# Side-chain replacements in a minibinder against a Bifidobacterium lipoprotein

The target was a putative lipoprotein from Bifidobacterium.

Target sequence: MGRRRMAALLSLVTVLACSGCAMRSESDSGQTDPFSGPWGASLQRVRDESDNETVRKVLEDGVIDDAEQAQIESDMTKCMADLGYEWTYIDKGDGGEAVNSTERTRNATGQESNQAKEKCGRSTGFDPLLELARQIRNNPEHKNPSEPIFDCLQRKGLIDRSITFDEYWNSIKSGDMSLRDKLFERYEDPSSLDYDPQQAQTFQQCAAASRQ

Starting minibinder sequence: MKPKDVFMVRQYMTYKLRFKPNPFKYPEITEEVKNFLNKDSGGKLSKKDLEDFDKLADEIIKEVQQ

Predicted starting complex, target first:
């Protein structure tokens, strides 16, 4: 009764080492706990900082099923409507998501509409569950969205190949201005004596790379 | 706002919104980037600079949420 008879028995008894559909999503994360992966610190922080029982329960294993998602979307739409915003979650599948807001409610600033979304997102679990899941889906390796920009700039010869990503990023977010000012003066400021109009378009194409 | 400040804010705010998504912290993220800009300017943001920042932050938030 070799592997063939075990396979036939598995057919009959369903003892097949079939890591079937129930194991599929666990198999993708079951070999690696989501909390030990690239987003683990963020998942743990969101779970631990949440006072919402639904959020904590769902984030115990870091997986959101379709029924939970549909309920949270419905609750979010309702909460936003109660605040005067006509809002619908739309997952476009290629990393784009659209949130519709009618002109009736569009007079608010971005900050005012974000305050409403924050209130509703906390109370429904939308933000810590669905928006975080979208960010993870779009960026599974948890990369800095400026990395594609830097890689493009270096590949196109707009940044010296000896510059590291850390040096680039520090020039953007800190006080080390020499690289940032040089990039700006050459590629973004038409009034600069160093402005390079031929490469300015290439620079803008690279700057858009984080959206892909 | 100065165009170089626009460049920095766009990079840094996009990072904060997409790399460290803490949905409970969106107003806090906006304020953090504003405070960084103020420090980078030597504490000399004008009223117009603040208005320009608010508009830019609104645009970036909408772009991230599309």
């Amino acid at each position: 009764m070799g592997r063939r008879r075990m396979a036939a028995l598995l057919s009959l008894v369903t003892v097949l080492a079939c890591s079937g559909c129930a194991m599929r999503s666990e198999s993708d994360s079951g070999q690696t706990d989501p909390f030990s992966g690239p987003w683990g610190a963020s998942l743990q922080r969101v779970r631990d900082e949440s006072d919402n029982e639904t959020v904590r329960k769902v984030l115990e294993d870091g997986v959101i099923d379709d029924a939970e998602q549909a309920q949270i979307e419905s609750d979010m739409t309702k909460c936003m409507a109660d605040l005067g915003y006509e809002w619908t979650y739309i997952d476009k599948g290629d990393g784009g998501e659209a949130v519709n807001s009618t002109e009736r409610t569009r007079n608010a600033t971005g900050q005012e509409s974000n305050q409403a979304k924050e209130k509703c997102g906390r109370s429904t679990g939308f933000d810590p569950l669905l928006e975080l899941a979208r960010q993870i889906r779009n960026n599974p390796e948890h990369k800095n969205p400026s990395e594609p920009i830097f890689d493009c700039l270096q590949r196109k010869g707009l940044i010296d190949r000896s510059i590291t990503f850390d040096e680039y990023w520090n020039s953007i977010k800190s006080g080390d201005m020499s690289l940032r000012d040089k990039l700006f003066e050459r590629y973004e400021d038409p009034s600069s004596l160093d402005y390079d109009p031929q490469q300015a378009q290439t620079f803008q194409q690279c700057a858009a790379a984080s959206r892909q | 706002m100065k165009p170089k400040d626009v460049f920095m804010v766009r990079q840094y705010m996009t990072y904060k919104l997409r790399f460290k998504p803490n949905p409970f912290k969106y107003p806090e993220i906006t304020e953090e980037v504003k405070n960084f800009l103020n420090k980078d300017s030597g504490g000399k943001l004008s009223k117009k600079d603040l208005e320009d920042f608010d508009k830019l932050a609104d645009e970036i938030i909408k772009e991230v949420q599309q």

All structures and outcomes here were predicted by a model rather than measured, and real binding may differ.

## The first and third helices

The first step, R18S in the binder's first helix, ranked worse than the starting design. R18 had donated a hydrogen bond to the backbone of target S210, which a side chain as short as serine would probably not reach. The variant could not be placed reliably on the target, so this explanation was only an inference from the old contact.

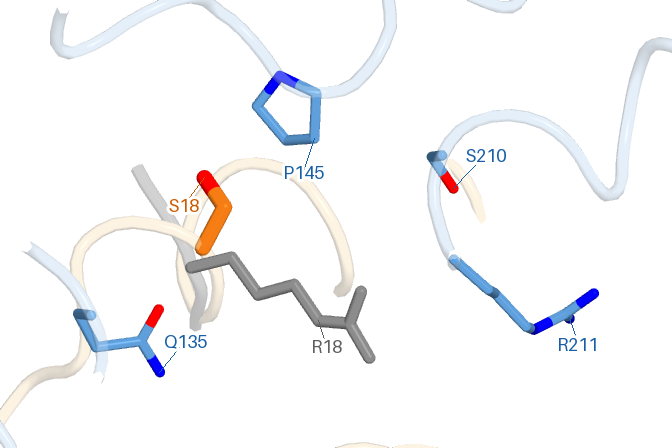
R18S overlaid on the earlier pose near target Q135, P145, S210 and R211, with the old side chain in gray, the new one in orange and target residues in blue. In every panel, a dashed line is a polar contact in that particular model; the description keeps to bonds found in a majority of the models.

With I61N, in the binder's third helix, the modelled interface deteriorated. I61 had rested against target N114, whereas the variant had no dependable pose. Asparagine is more polar than isoleucine and less suited to a helix, so either packing or helix stability may have suffered.

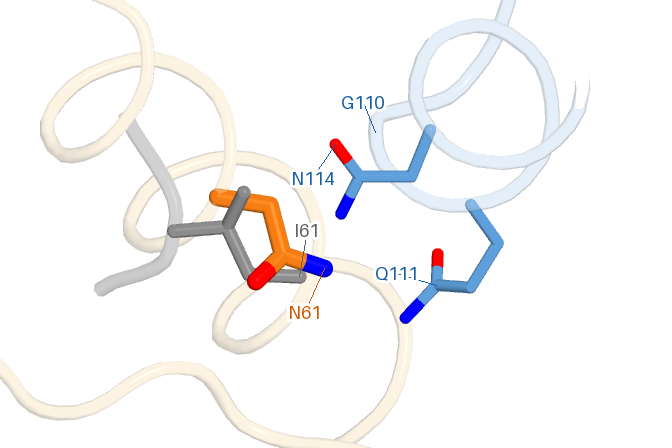
I61N overlaid on the earlier pose, beside target G110, Q111 and N114.

Back in the first helix, R18M ranked worse than the start, and its position on the target was uncertain. Methionine keeps much of arginine's length but cannot donate a side-chain hydrogen bond to target S210. Taken with the serine result, this suggested that length alone could not substitute for arginine's charged, polar tip.

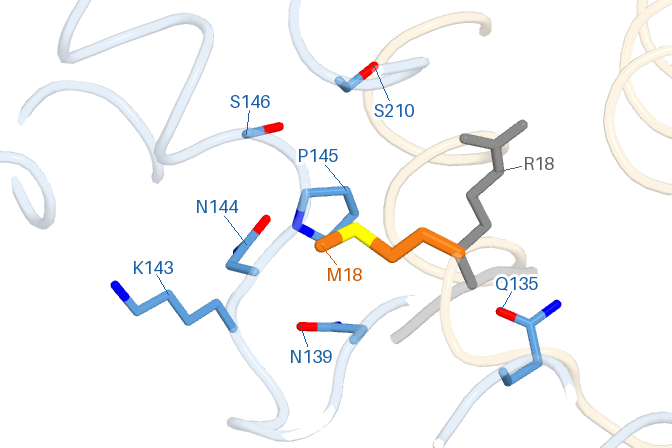
R18M overlaid on the earlier pose, among target residues including Q135, P145 and S210.

The replacement Q65E, near the end of the third helix, also ranked worse. Q65 had formed a hydrogen bond with target N114, and no trustworthy arrangement emerged for the glutamate variant. Glutamate has nearly the same shape, which pointed to the added negative charge or the lost amide donor as possible causes.

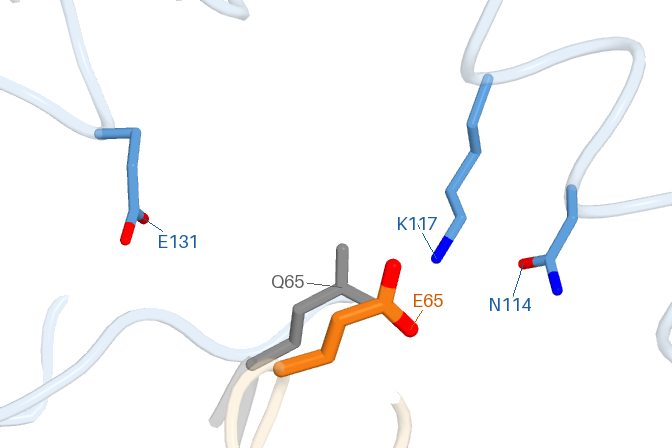
Q65E with target N114, K117 and E131.

## The second and third helices

F24M, early in the binder's second helix, made the modelled interface deteriorate. The F24 ring had lain against target R122 and P128, both of which offer aliphatic surface. Flexible methionine may have filled that space less well, although the prediction was too uncertain to show its contacts.

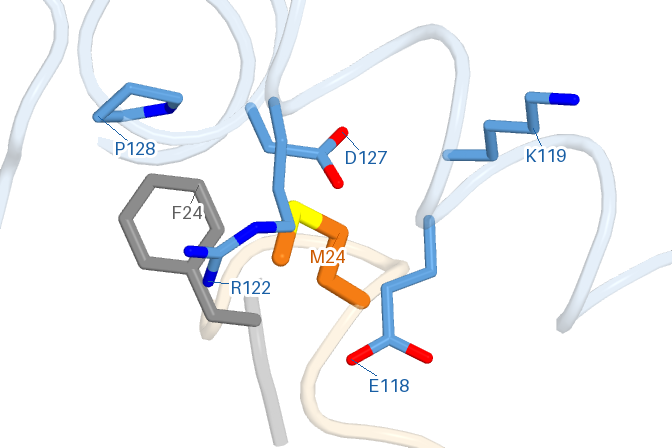
F24M overlaid on the earlier pose, near target R122, D127 and P128.

Removing the same side chain with F24G gave a variant that ranked worse than the start and had no well-defined placement. Glycine left nothing to cover target R122 and P128, and it may also have loosened the helix.

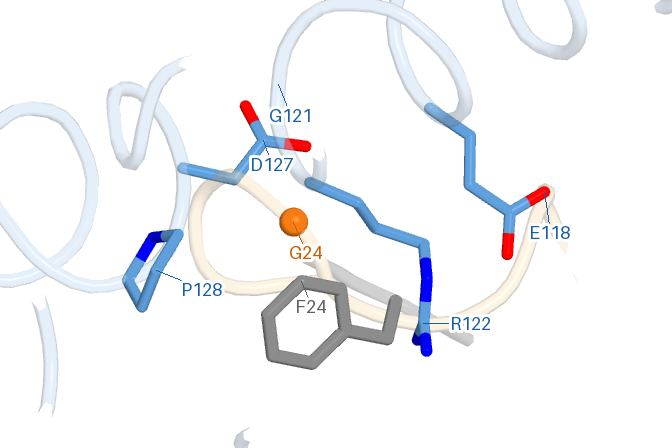
F24G overlaid on the earlier pose, near target G121, R122 and P128.

In the third helix, D54T ranked worse. D54 had only grazed target Q111, and the variant could not be positioned with confidence, so the contacts did not explain the result.

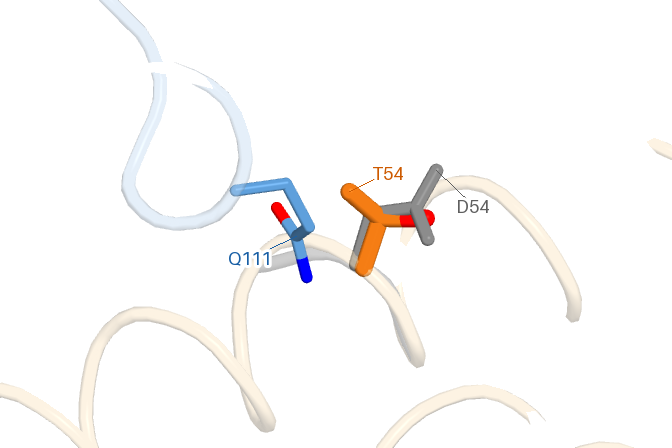
D54T overlaid on the earlier pose, beside target Q111.

The next step, F24R, ranked worse too, leaving the starting sequence as the working design. Arginine put a positive charge where the ring had met target R122 and P128, but without a reliable pose, repulsion remained a guess. The simplest reading of all three replacements was that the starting design relied on the ring.

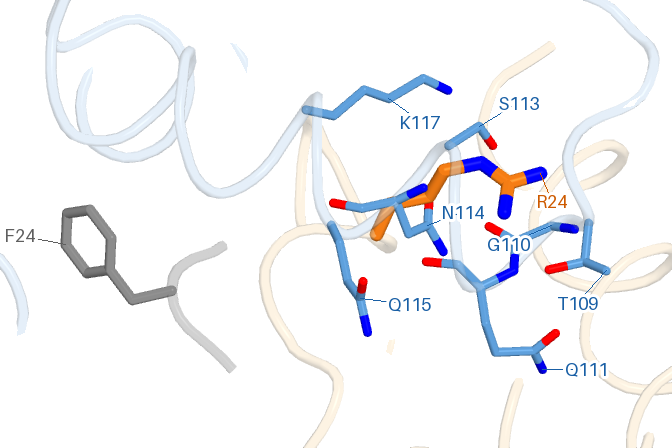
F24R overlaid on the earlier pose, with target residues including Q111, N114 and K117.

## The patch around target G175 and the binder's loop

D40I, in the second helix, ranked far better and became the working design. D40 had formed a salt bridge with target R180. I40 instead packed against target G175 and M177, while its backbone hydrogen-bonded to target R180. Glycine and methionine present an uncharged surface that plausibly suited a branched hydrocarbon better than a carboxylate, which is costly to remove from water.

Target R180 also found a new salt-bridge partner in binder D5, and binder K4 packed against it despite their like charges. Meanwhile, binder Y12, Y26 and F36 lost their packing against target W169, E131 and K173, respectively. The large gain may therefore have reflected a wider resettling of the interface as well as the isoleucine itself.

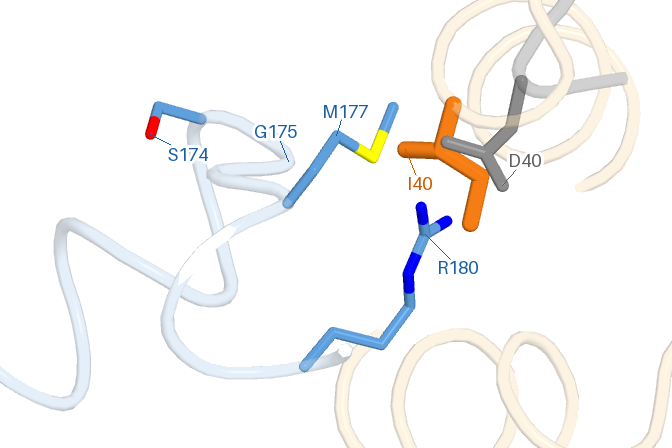
D40I with target S174, G175, M177 and R180.

N22Q, in the loop between the first two helices, ranked worse than this new working design. N22 had hydrogen-bonded to target E49, whereas Q22 kept no consistent contact with the target. The backbone of binder L17 gained a hydrogen bond to target Q135, and binder R18 lost its packing on that residue. Both side chains end in an amide, so glutamine's extra carbon probably put that group out of position.

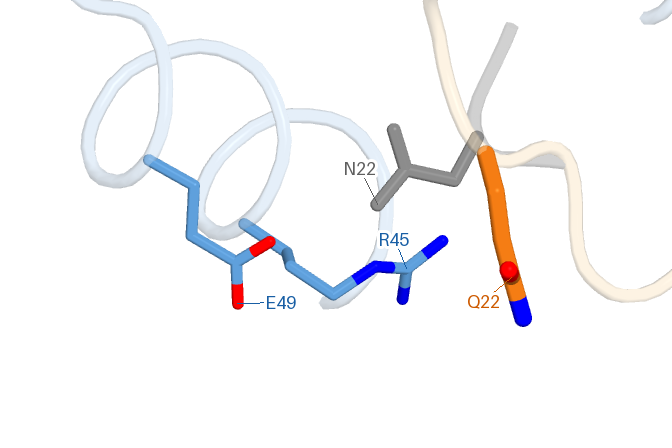
N22Q with target R45 and E49.

The modelled interface improved with F36Y, in the second helix, and the replacement was carried forward alongside D40I. In the working design, F36 had been lying against target G175. Tyrosine preserved this packing and added a hydrogen bond to the backbone of target I172. The likely benefit came from its hydroxyl, which could satisfy a nearby backbone group while the ring kept its contact.

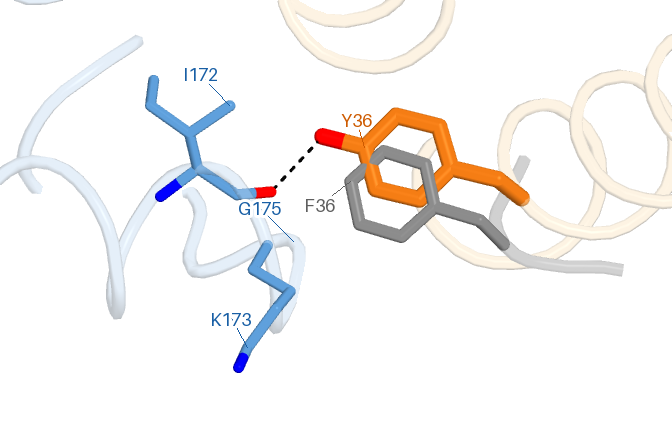
F36Y with target I172, K173 and G175.

## Contacts with the target's arginines

F24D ranked about the same as the working design and was not kept. By this stage F24 lay against target S50, V55 and P128, while the aspartate only brushed target R122 and P128. Binder Y36 gained packing on target I172, and binder P3 lost contact with target F184.

Giving up the ring thus had little net cost here, unlike in the earlier steps. The design carrying D40I+F36Y may have depended less on it, but both the background and the new side chain differed, so their effects could not be separated.

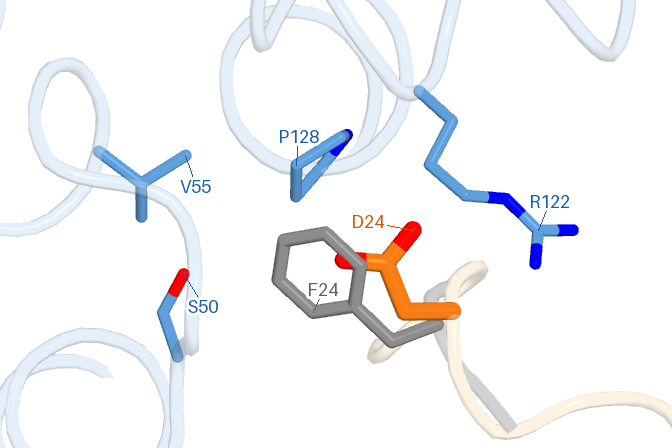
F24D with target S50, V55, R122 and P128.

With E63Y, in the third helix, the modelled interface deteriorated. E63 had formed a salt bridge with target R211. Tyrosine packed against that arginine and hydrogen-bonded to the backbone of target S210, but these contacts apparently did not make up for the lost charge pair. Distant losses may have contributed: binder P21 gave up its backbone hydrogen bond to target R45, and binder I40 no longer touched target M177.

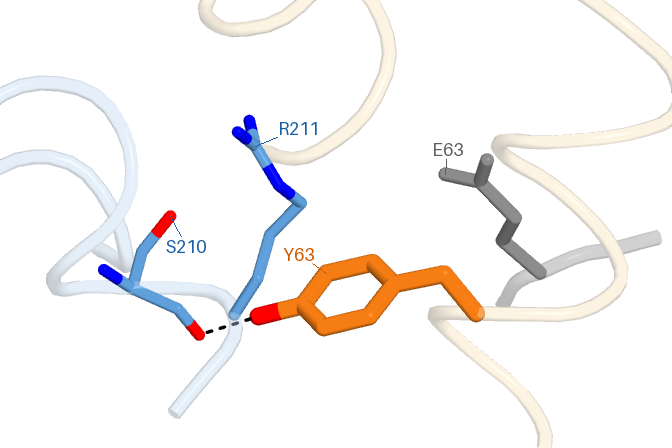
E63Y with target S210 and R211.

K4Q, in the first helix, left the ranking essentially unchanged, so lysine stayed. K4 had formed a salt bridge with target D181 while sitting close to the positive charge of target R180. Glutamine removed both the attraction and the repulsion, which may have cancelled out, and retained the packing against target R180 and F184. Elsewhere, binder Q11 gained contact with target Y168, binder Y26 lost its hydrogen bond to target E131, and binder I40 parted from target M177.

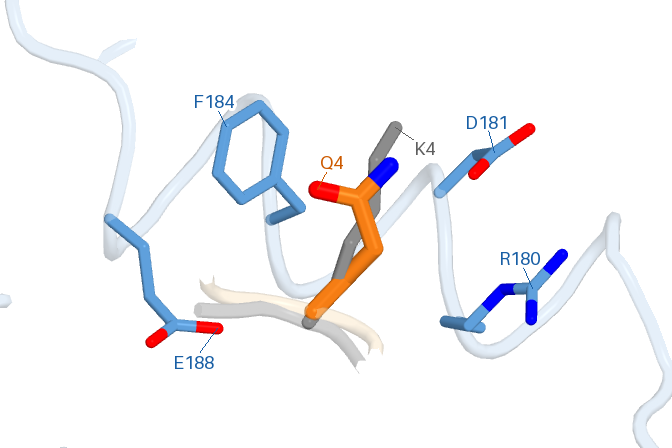
K4Q with target R180, D181, F184 and E188.

The loop replacement K20N ranked better and joined the working design. K20 had hydrogen-bonded to target R45 through its backbone, whereas N20 hydrogen-bonded to target S42 and packed against target R45. A short, neutral amide plausibly sat more comfortably beside that arginine than a positively charged lysine.

Other contacts shifted as well. Binder P21 settled against target L132 and Q135 but lost its backbone bond to target R45, and binder Q11 gained packing on target Y168. Binder F19 left target P145, and binder N22 lost its hydrogen bond to target E49. That bond had also vanished with N22Q, which suggested that its loss was tolerable when the loop gained enough in return.

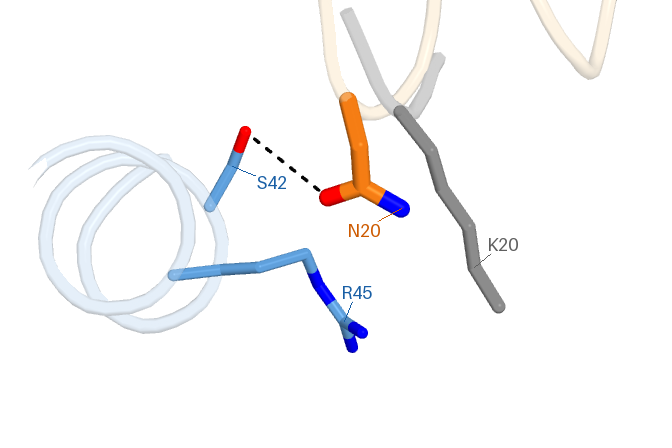
K20N with target S42 and R45.

## The whole interface

The best design carried K20N+F36Y+D40I and ranked far better than the start, with a confidently predicted interface.

Its sequence: MKPKDVFMVRQYMTYKLRFNPNPFKYPEITEEVKNYLNKISGGKLSKKDLEDFDKLADEIIKEVQQ

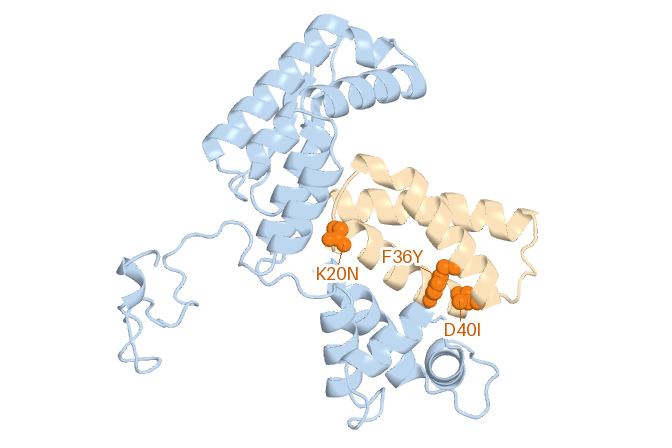
The whole final complex, with the target in pale blue, the binder in pale orange and the side chains that differ from the start as orange spheres.

The binder's first helix supplied much of the modelled contact, although these residues were never varied: F7 lay against target F203 and A207, M8 against target I172, G175 and R180, and Q11 hydrogen-bonded to target S146 and Y168.

Among the binder positions tested, the predictions most strongly favored hydrophobic isoleucine at 40, facing target G175 and M177. They also favored an aromatic ring with a hydroxyl at 36, short amides at 20 and 22, and a negative charge at 63 near target R211. Position 4 accepted either lysine or glutamine, and position 24 tolerated aspartate in a design carrying D40I+F36Y.

The predictions disfavored aspartate at binder position 40, a longer amide at 22 and tyrosine at 63. In the starting design, they also favored keeping R18, F24, D54, I61 and Q65 over every replacement tried there, though those preferences might not hold once the interface has shifted.